The surface to be covered combines a hydrophobic helix near the target's N terminus, a more polar helix farther along the chain, and several stretches of loop. It belongs to a nuclear transport factor 2 family protein from Pinirhizobacter, and the sequence shown may be a single domain of that protein.

Target sequence: MMMASRFTASIGSVLLLVAGLAQASHPKLPPDLARAAADYDQAQIHSNRAGLEKALADDWILANTAGKTQTKQQFIAESVAPGSSVEPFTVQDETIRVWGDGATLAGLVDYKGKSEGKPFQARIRFVDVWRKKDGRWQVVYTQAARVP

The binder is a 94-residue minibinder whose starting form has no reliably predicted position on the target.

Starting sequence: SKKEKLREQLRKLREAKKNGEPISAKFLVEVLKSLVEVLKASKIKPSRNRSGTATVTLYDKDGKPLYSLTLFVSENDKGEPLFELESEKAFKDI

Backbone model:
């Protein structure tokens, strides 16, 4: 069974953790896109309807891990429904492309939370396609696949 | 007390966010150490949600989250790291 390695930390490990964060490169991600992506991640983790509405384009589509599509409204309704939650997550194996008013932000995540009060977890490889329009970055398309 | 020290540190952190001011790595270490101690965290897990942004989450011994901080990571003119608080979440009262 492949298990995501959990970092078990003592107080002494806090220094090493922060040093590691400080050494993280800032790839060629425009600052405004970085903030928009962070806001979107937090909206998911906090089940924040307003944040999700802001982050996702009105015509956004999710190709989900079941091979089906979901609209923005379906995704948001699921995300904020009672008994739904998402734990903070780490994006691994990042792949980033930025070209003018477009971007892809992709990676691998060990995704945990609850759905309808029941716990779930899955290892997911995803890509978010971002578009800048009228000075704002939004996600216009997401594809997610469960990793066996 | 340790709780009073943490409350003051969090006040400073929130004030820095309100003023658009980044914080130093040293101050971030101090805040995290205080959170671990006061909340009796068993694990502290970094995550880089997206490039340039990181989340640090504290967990109890059962793997339940206790607190998280999301930070934008940058550098000053000398290449020294700076952190800007994007958000925080407490999963129980401090």
């Amino acid at each position: 069974m492949m298990m995501a390695s959990r970092f078990t930390a003592s107080i002494g490990s806090v220094l090493l953790l922060v040093a590691g964060l400080a050494q993280a490169s800032h790839p060629k991600l425009p600052p405004d896109l970085a903030r928009a992506a962070a806001d979107y991640d937090q909206a998911q983790i906090h089940s924040n309807r307003a944040g999700l509405e802001k982050a996702l384009a009105d015509d956004w589509i999710l190709a989900n891990t079941a091979g089906k599509t979901q609209t923005k409204q379906q995704f948001i309704a699921e995300s904020v429904a009672p008994g739904s939650s998402v734990e903070p997550f780490t994006v691994q194996d990042e792949t980033i492309r930025v070209w003018g008013d477009g971007a892809t932000l992709a990676g691998l995540v060990d995704y945990k939370g609850k759905s309808e009060g029941k716990p779930f977890q899955a290892r997911i490889r995803f890509v978010d396609v971002w578009r800048k329009k009228d000075g704002r970055w939004q996600v216009v398309y997401t594809q997610a696949a469960r990793v066996p | 007390s340790k709780k009073e020290k943490l409350r003051e540190q969090l006040r400073k952190l929130r004030e820095a966010k309100k003023n658009g001011e980044p914080i130093s790595a040293k101050f971030l270490v101090e805040v995290l150490k205080s959170l671990v101690e006061v909340l009796k965290a068993s694990k502290i897990k970094p995550s880089r949600n997206r490039s340039g942004t990181a989340t640090v989450t504290l967990y109890d011994k059962d793997g339940k989250p206790l607190y998280s901080l999301t930070l934008f990571v940058s550098e000053n003119d000398k290449g020294e790291p700076l952190f800007e608080l994007e958000s925080e979440k407490a999963f129980k009262d401090i």

All structures and outcomes here are computed expectations, not measurements, and real binding may differ. Each step mutates the best design so far and is compared with it. Mutations always refer to the binder.

## Step 1: Lysine to arginine

Would K89R help or hurt the interaction with the target?

Prediction: Neither, really. The mutation keeps a long, positively charged side chain on the binder's fourth strand. With either residue, the binder's placement is too uncertain to assign contacts, and the starting design stays.

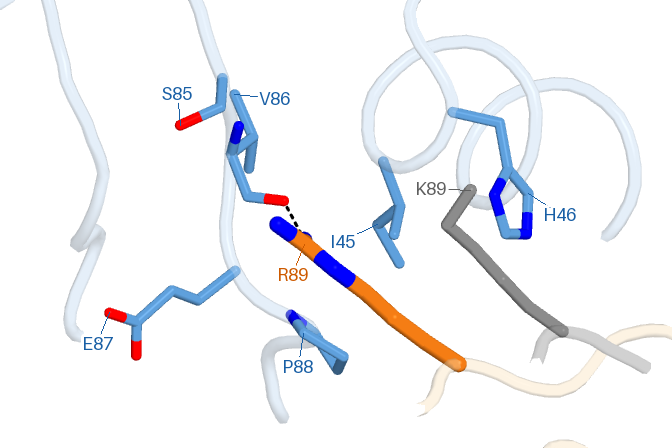
K89R near target I45, H46 and P88, with the old side chain in gray, the new one in orange and target residues in blue. These views use one predicted model apiece and draw its polar contacts as dashes; the text follows the consensus of the predictions, so the two can differ.

## Step 2: An acid on strand 1

Which better describes the N49E variant: a stronger binder than the best design so far, or a weaker one?

Prediction: A weaker one. Glutamate lengthens the side chain and adds a negative charge. Neither version docks convincingly, so no particular contact explains the decline, and N49 stays.

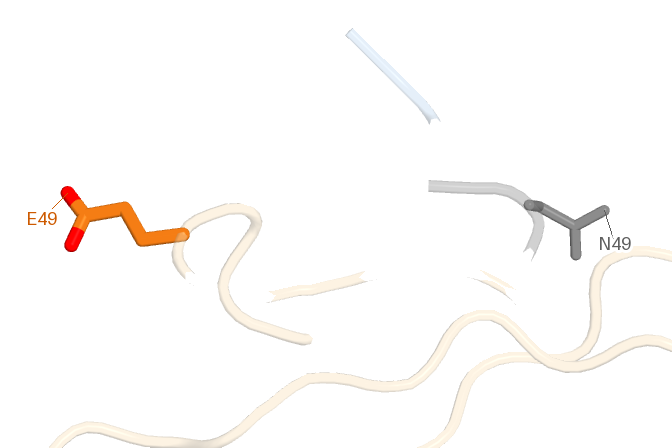
N49E, with the old binder overlaid on the new pose and no target residue near enough to draw.

## Step 3: Changes on three strands

Does N49V+V73F+F83T render the binder less effective at binding the target?

Prediction: Yes, less effective. Strand 1 loses an amide, strand 3 gains an aromatic ring, and strand 4 gives one up. The binding position remains unresolved, and no single mutation can be blamed. All three are dropped.

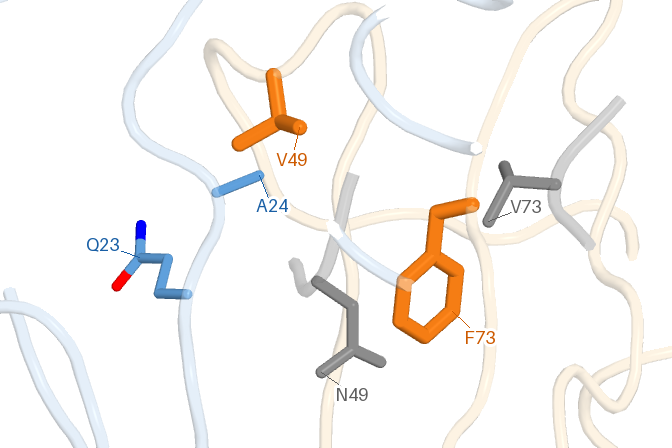
N49V and V73F with target Q23 and A24, the old binder overlaid on the new pose.

## Step 4: Polar replacements

Does I44T+R50K+S87N disrupt the binder's association with the target?

Prediction: Yes, association is disrupted. On strand 1, position 44 becomes less hydrophobic and position 50 keeps its charge, while strand 4 gains an amide. There is no dependable interface from which to read a cause, and the set is discarded.

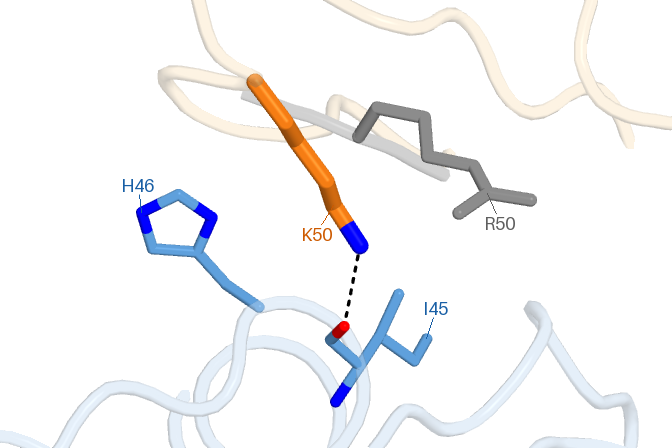
R50K with target I45 and H46, the old binder overlaid on the new pose.

## Step 5: Strands 1 and 4

What's the effect of N49H+F83M+K89S on binding to the target?

Prediction: Negative. Histidine brings a ring to strand 1, while strand 4 loses both a ring and a positive charge. The binder still finds no clear site, leaving the loss unexplained. The starting design remains.

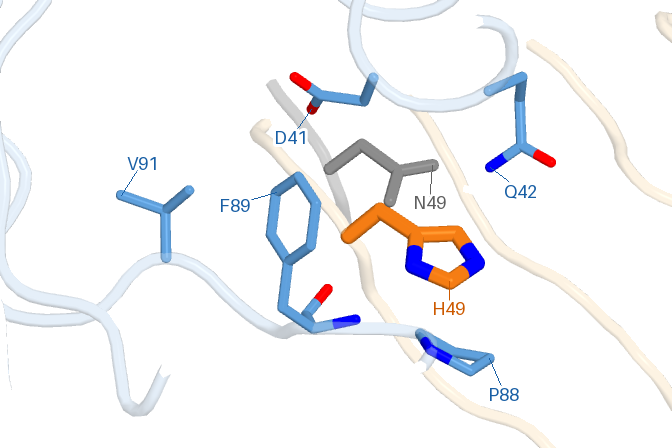
N49H with target D41, Q42, P88, F89 and V91.

## Step 6: Leucine on helix 2

Is the K33L variant a stronger binder?

Prediction: No, it binds about as well. Whereas the lysine has no trustworthy placement, the leucine rests against target I11 and V14. A nonpolar side chain suits those neighbors, but the match brings no clear overall gain, so K33 stays.

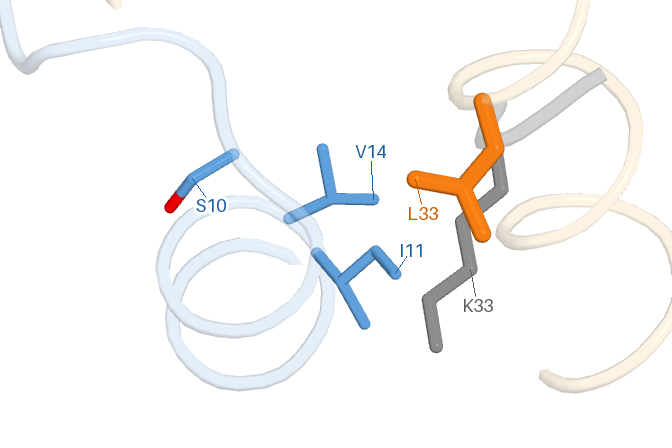
K33L beside target S10, I11 and V14.

## Step 7: Redistributing charge

Would K45Q+R50V+A54R help or hurt the interaction?

Prediction: Hurt. Two positive charges leave strand 1, and one appears on strand 2 in place of a small alanine. With docking uncertain before and after, the effects of charge and size cannot be separated. None of these mutations is kept.

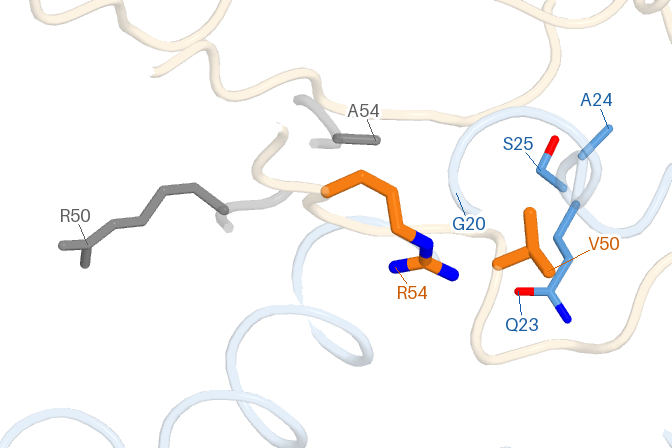
R50V and A54R with target G20, Q23, A24 and S25, the old binder overlaid on the new pose.

## Step 8: Serine to glutamine

Is the S74Q variant better described as stronger or weaker than the best design so far?

Prediction: Neither; it binds equivalently. A longer polar side chain on strand 3 leaves the binder's location as doubtful as before. S74 is retained.

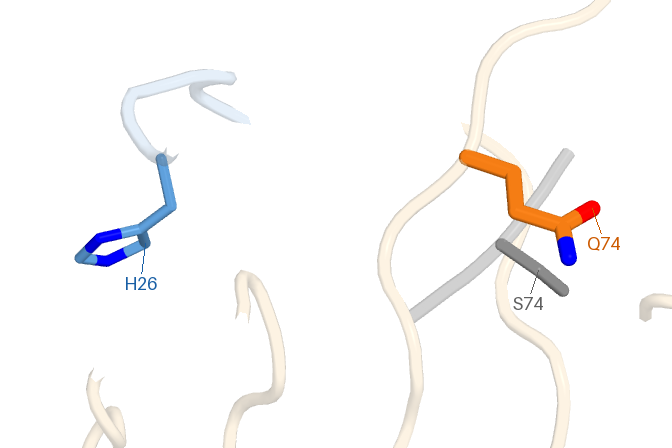
S74Q near target H26.

## Step 9: Tryptophan at position 29

Does V29W make the binder less effective?

Prediction: Yes, less effective. A compact valine on helix 2 gives way to the largest aromatic side chain. The bulk may be hard to accommodate, although neither complex is defined well enough to show this. V29 stays.

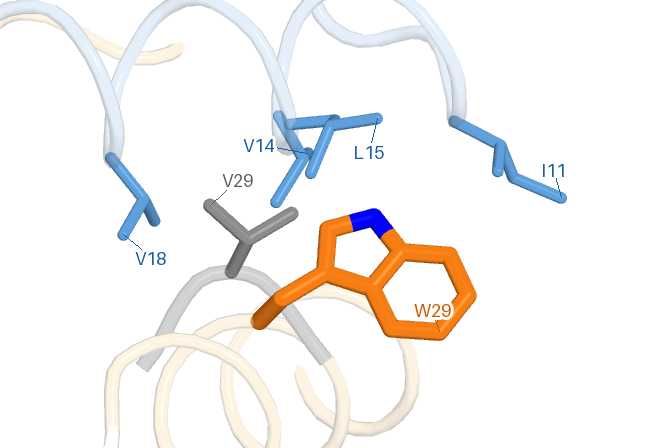
V29W with target I11, V14, L15 and V18.

## Step 10: Tryptophan at position 32

Does L32W disrupt association with the target?

Prediction: No, association is essentially unaffected. The leucine on helix 2 has no assignable partners in the starting design, while the tryptophan lies against target V14, L17, V18 and L21. As in step 6, plausible hydrophobic contact does not amount to an improvement, and the mutation is left behind.

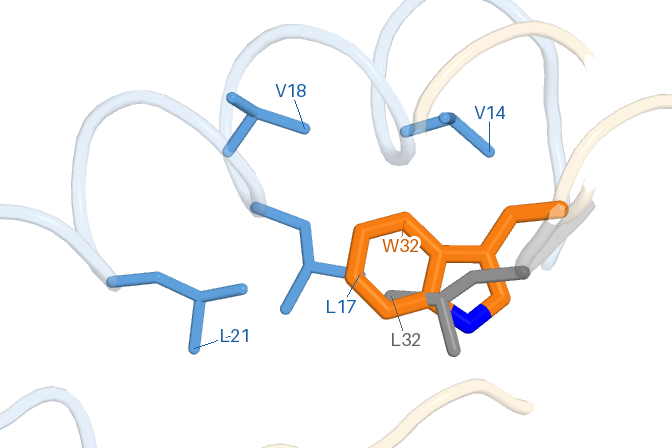
L32W beside target V14, L17, V18 and L21.

## Step 11: Arginine to phenylalanine

What's the effect of R50F on binding?

Prediction: Negative. Strand 1 trades a flexible, charged side chain for a nonpolar ring, with no credible binding position in either case. Unlike steps 4 and 7, this isolates position 50 and suggests that the arginine itself is useful. It is kept.

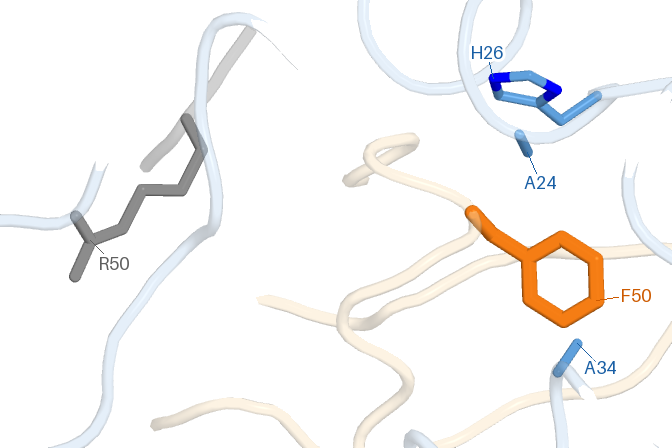
R50F with target A24, H26 and A34, the old binder overlaid on the new pose.

## Step 12: Serine to threonine

Is the S47T variant a stronger binder?

Prediction: Yes, stronger. The previously unplaced binder now takes a defined position, with T47 on strand 1 against target P88 and F89. Threonine keeps the hydroxyl and adds a methyl group, which may suit those two rings; its branched shape also tends to favor strands. S47T is carried forward.

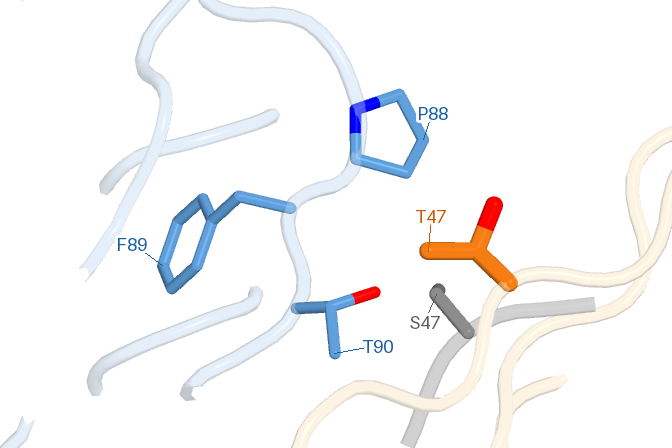
S47T beside target P88, F89 and T90.

## Step 13: Threonine to serine

Would T70S help or hurt the interaction with the target?

Prediction: Help, and by a large margin. On strand 3, T70 both touches target Q42 and hydrogen-bonds to it, whereas S70 only touches it. Binder P46 also loses contact with target F7. These losses do not explain the gain, though a smaller side chain might let the surrounding interface settle better. T70S joins S47T in the best design so far.

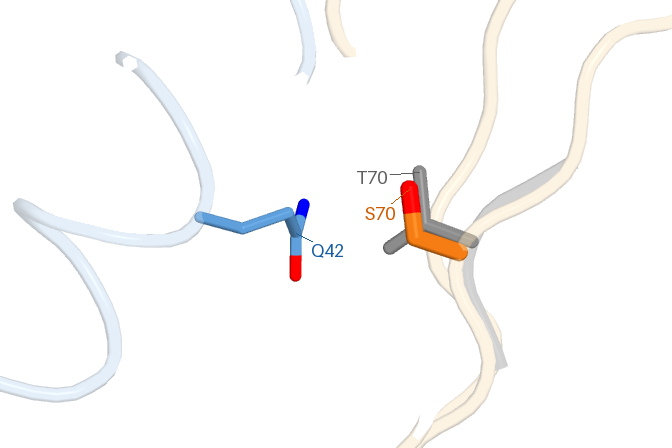
T70S beside target Q42.

## Step 14: Two tyrosines and an alanine

Which better describes L32Y+S42A+R50Y: stronger than the best design so far, or weaker?

Prediction: Much weaker. Beforehand, binder L32 contacts target V14, and binder S42 shares a backbone hydrogen bond with target A9. Binder R50 lies against target A37, D41 and V91, forming a salt bridge with the aspartate. Afterward, the binder has no dependable position at all.

Tyrosine cannot replace that salt bridge, a possible cause consistent with the other replacements of R50. The three mutations are not separated here, however, and all are dropped.

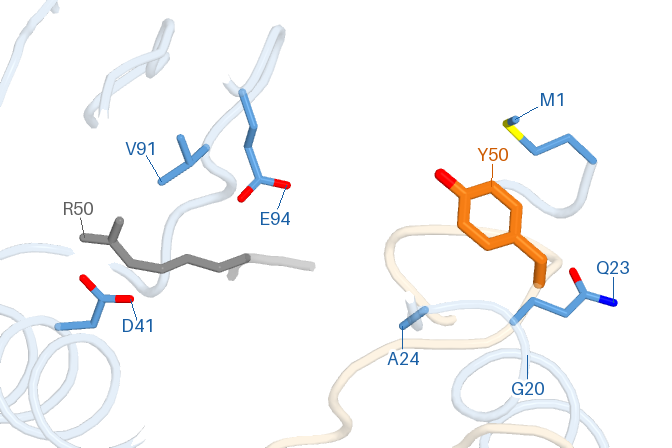
R50Y with target residues including A24, D41, V91 and E94, the variant overlaid on the earlier design's pose.

## Step 15: A helix and two strands

Does V29T+N49M+E75K render the binder less effective?

Prediction: Yes, far less effective. Binder V29 touches target V14, L15 and V18, but the more polar threonine reaches only L15. At binder position 49, methionine loses asparagine's hydrogen bond to the target F89 backbone. It instead leans on target I45, P88 and F89, keeping the backbone bond with target V91.

Binder E75 has no steady partner, and K75 merely grazes target A22. Elsewhere, binder E86 exchanges a hydrogen bond to the target D39 backbone for a salt bridge with target R35. The losses may outweigh the additions, but this step isolates no cause. The set is not kept.

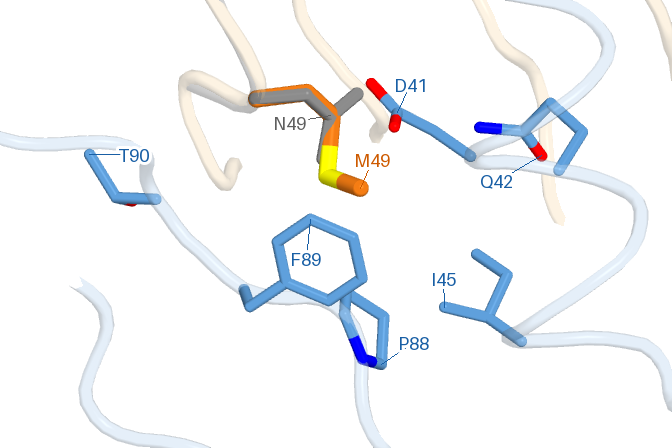
N49M with target D41, Q42, I45, P88, F89 and T90.

## Step 16: A ring on strand 2

Does A54F disrupt the binder's association with the target?

Prediction: Yes, severely. Alanine just brushes target L21, and with phenylalanine the binder can no longer be placed reliably. The ring may not fit with the rest of the binder as it stands, though no contacts confirm this. The best design so far is unchanged.

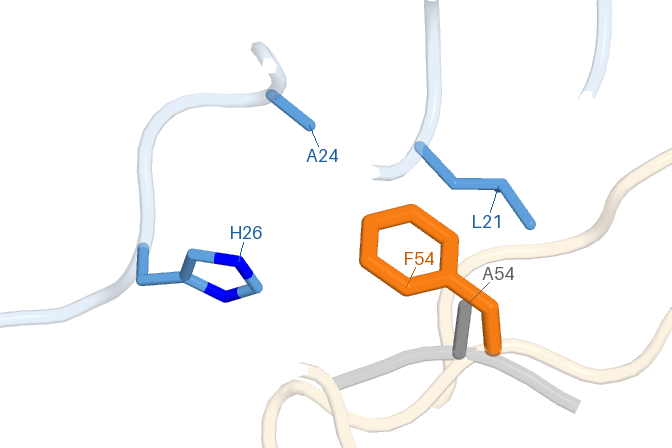
A54F with target L21, A24 and H26.

## Step 17: Methionine alone

What's the effect of N49M by itself?

Prediction: Negative, and strongly so. Methionine contacts target D41, I45, P88 and F89 and retains the backbone bond with target V91, but the bond to the F89 backbone again disappears. Binder S51 loses its hydrogen bond to target E94, and binder E86 loses its contact with target A38 and its bond to the target D39 backbone.

A new salt bridge from binder R50 to target D128 and a hydrogen bond from binder S87 to target Q42 apparently fail to compensate. In this setting, methionine seems to disturb a wider polar network, so it is not adopted.

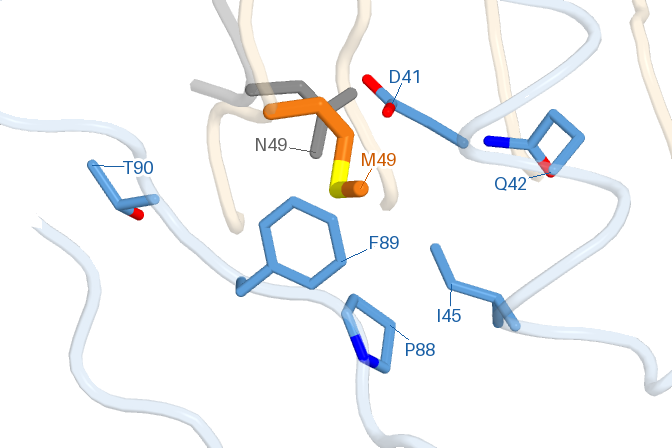
N49M near target residues including D41, I45, P88 and F89.

## Step 18: Positions 29, 49 and 54

Is the V29T+N49M+A54F variant a stronger binder?

Prediction: Yes, stronger. Binder F54 settles against target L21 and A24, where alanine only skims L21. Binder M49 trades the hydrogen bond to target F89 for packing against P88 and F89, preserving the backbone bond with V91. Binder T29 keeps target L15 but loses V14 and V18.

Elsewhere, binder P46 regains target F7, binder R48 hydrogen-bonds to the target V91 backbone, and binder G52 forms a backbone bond with target S25. Binder T55 leaves target P88, and binder E86 loses its bond to the target D39 backbone.

N49M and A54F are each predicted to be very harmful alone, so the mutations appear to depend on one another, perhaps by reseating strand 1 and the following loop. No one of them earns the credit, and all three are kept.

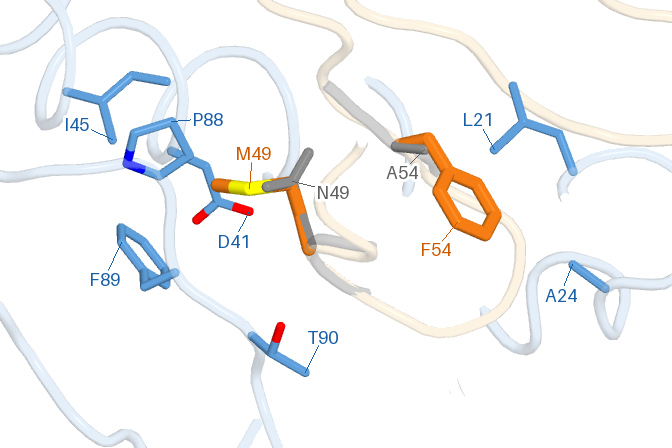
N49M and A54F with target residues including L21, A24, P88 and F89.

## The resulting design

The best design overall is V29T+S47T+N49M+A54F+T70S. It is predicted to bind far better than the start, with a confidently modelled interface.

Final sequence: SKKEKLREQLRKLREAKKNGEPISAKFLTEVLKSLVEVLKASKIKPTRMRSGTFTVTLYDKDGKPLYSLSLFVSENDKGEPLFELESEKAFKDI

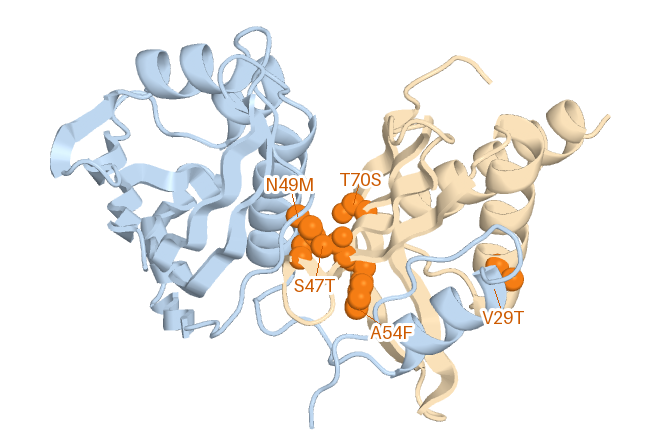
The whole final complex, with the target in pale blue, the binder in pale orange and side chains that differ from the start as orange spheres.

## What this target wants

Along the target's hydrophobic helix, from V14 to A22, the predictions favor a mostly nonpolar partner. Binder L28, L32, I44, P46, F54, V56, P81 and F83 provide most of that cover. Extra hydrophobic bulk is no sure benefit: K33L and L32W are neutral, and V29W is unfavorable.

At the target loop from P88 to E94, the favored arrangement combines packing with hydrogen bonds. Binder threonine 47 meets target P88 and F89, the backbone of binder position 49 pairs with target V91, and binder R48 and S51 engage target E94.

On the target's more polar helix, the predictions favor arginine at binder position 50, opposite target D41, and serine over threonine at position 70, beside target Q42. Binder F72 adds aromatic packing, and binder E84 pairs with target R35, although neither is varied here.

The predictions argue against replacing R50, since every variant lacking it fares worse. They also disfavor introducing M49 or F54 alone: those larger nonpolar side chains are favored here only together, in the company of T29.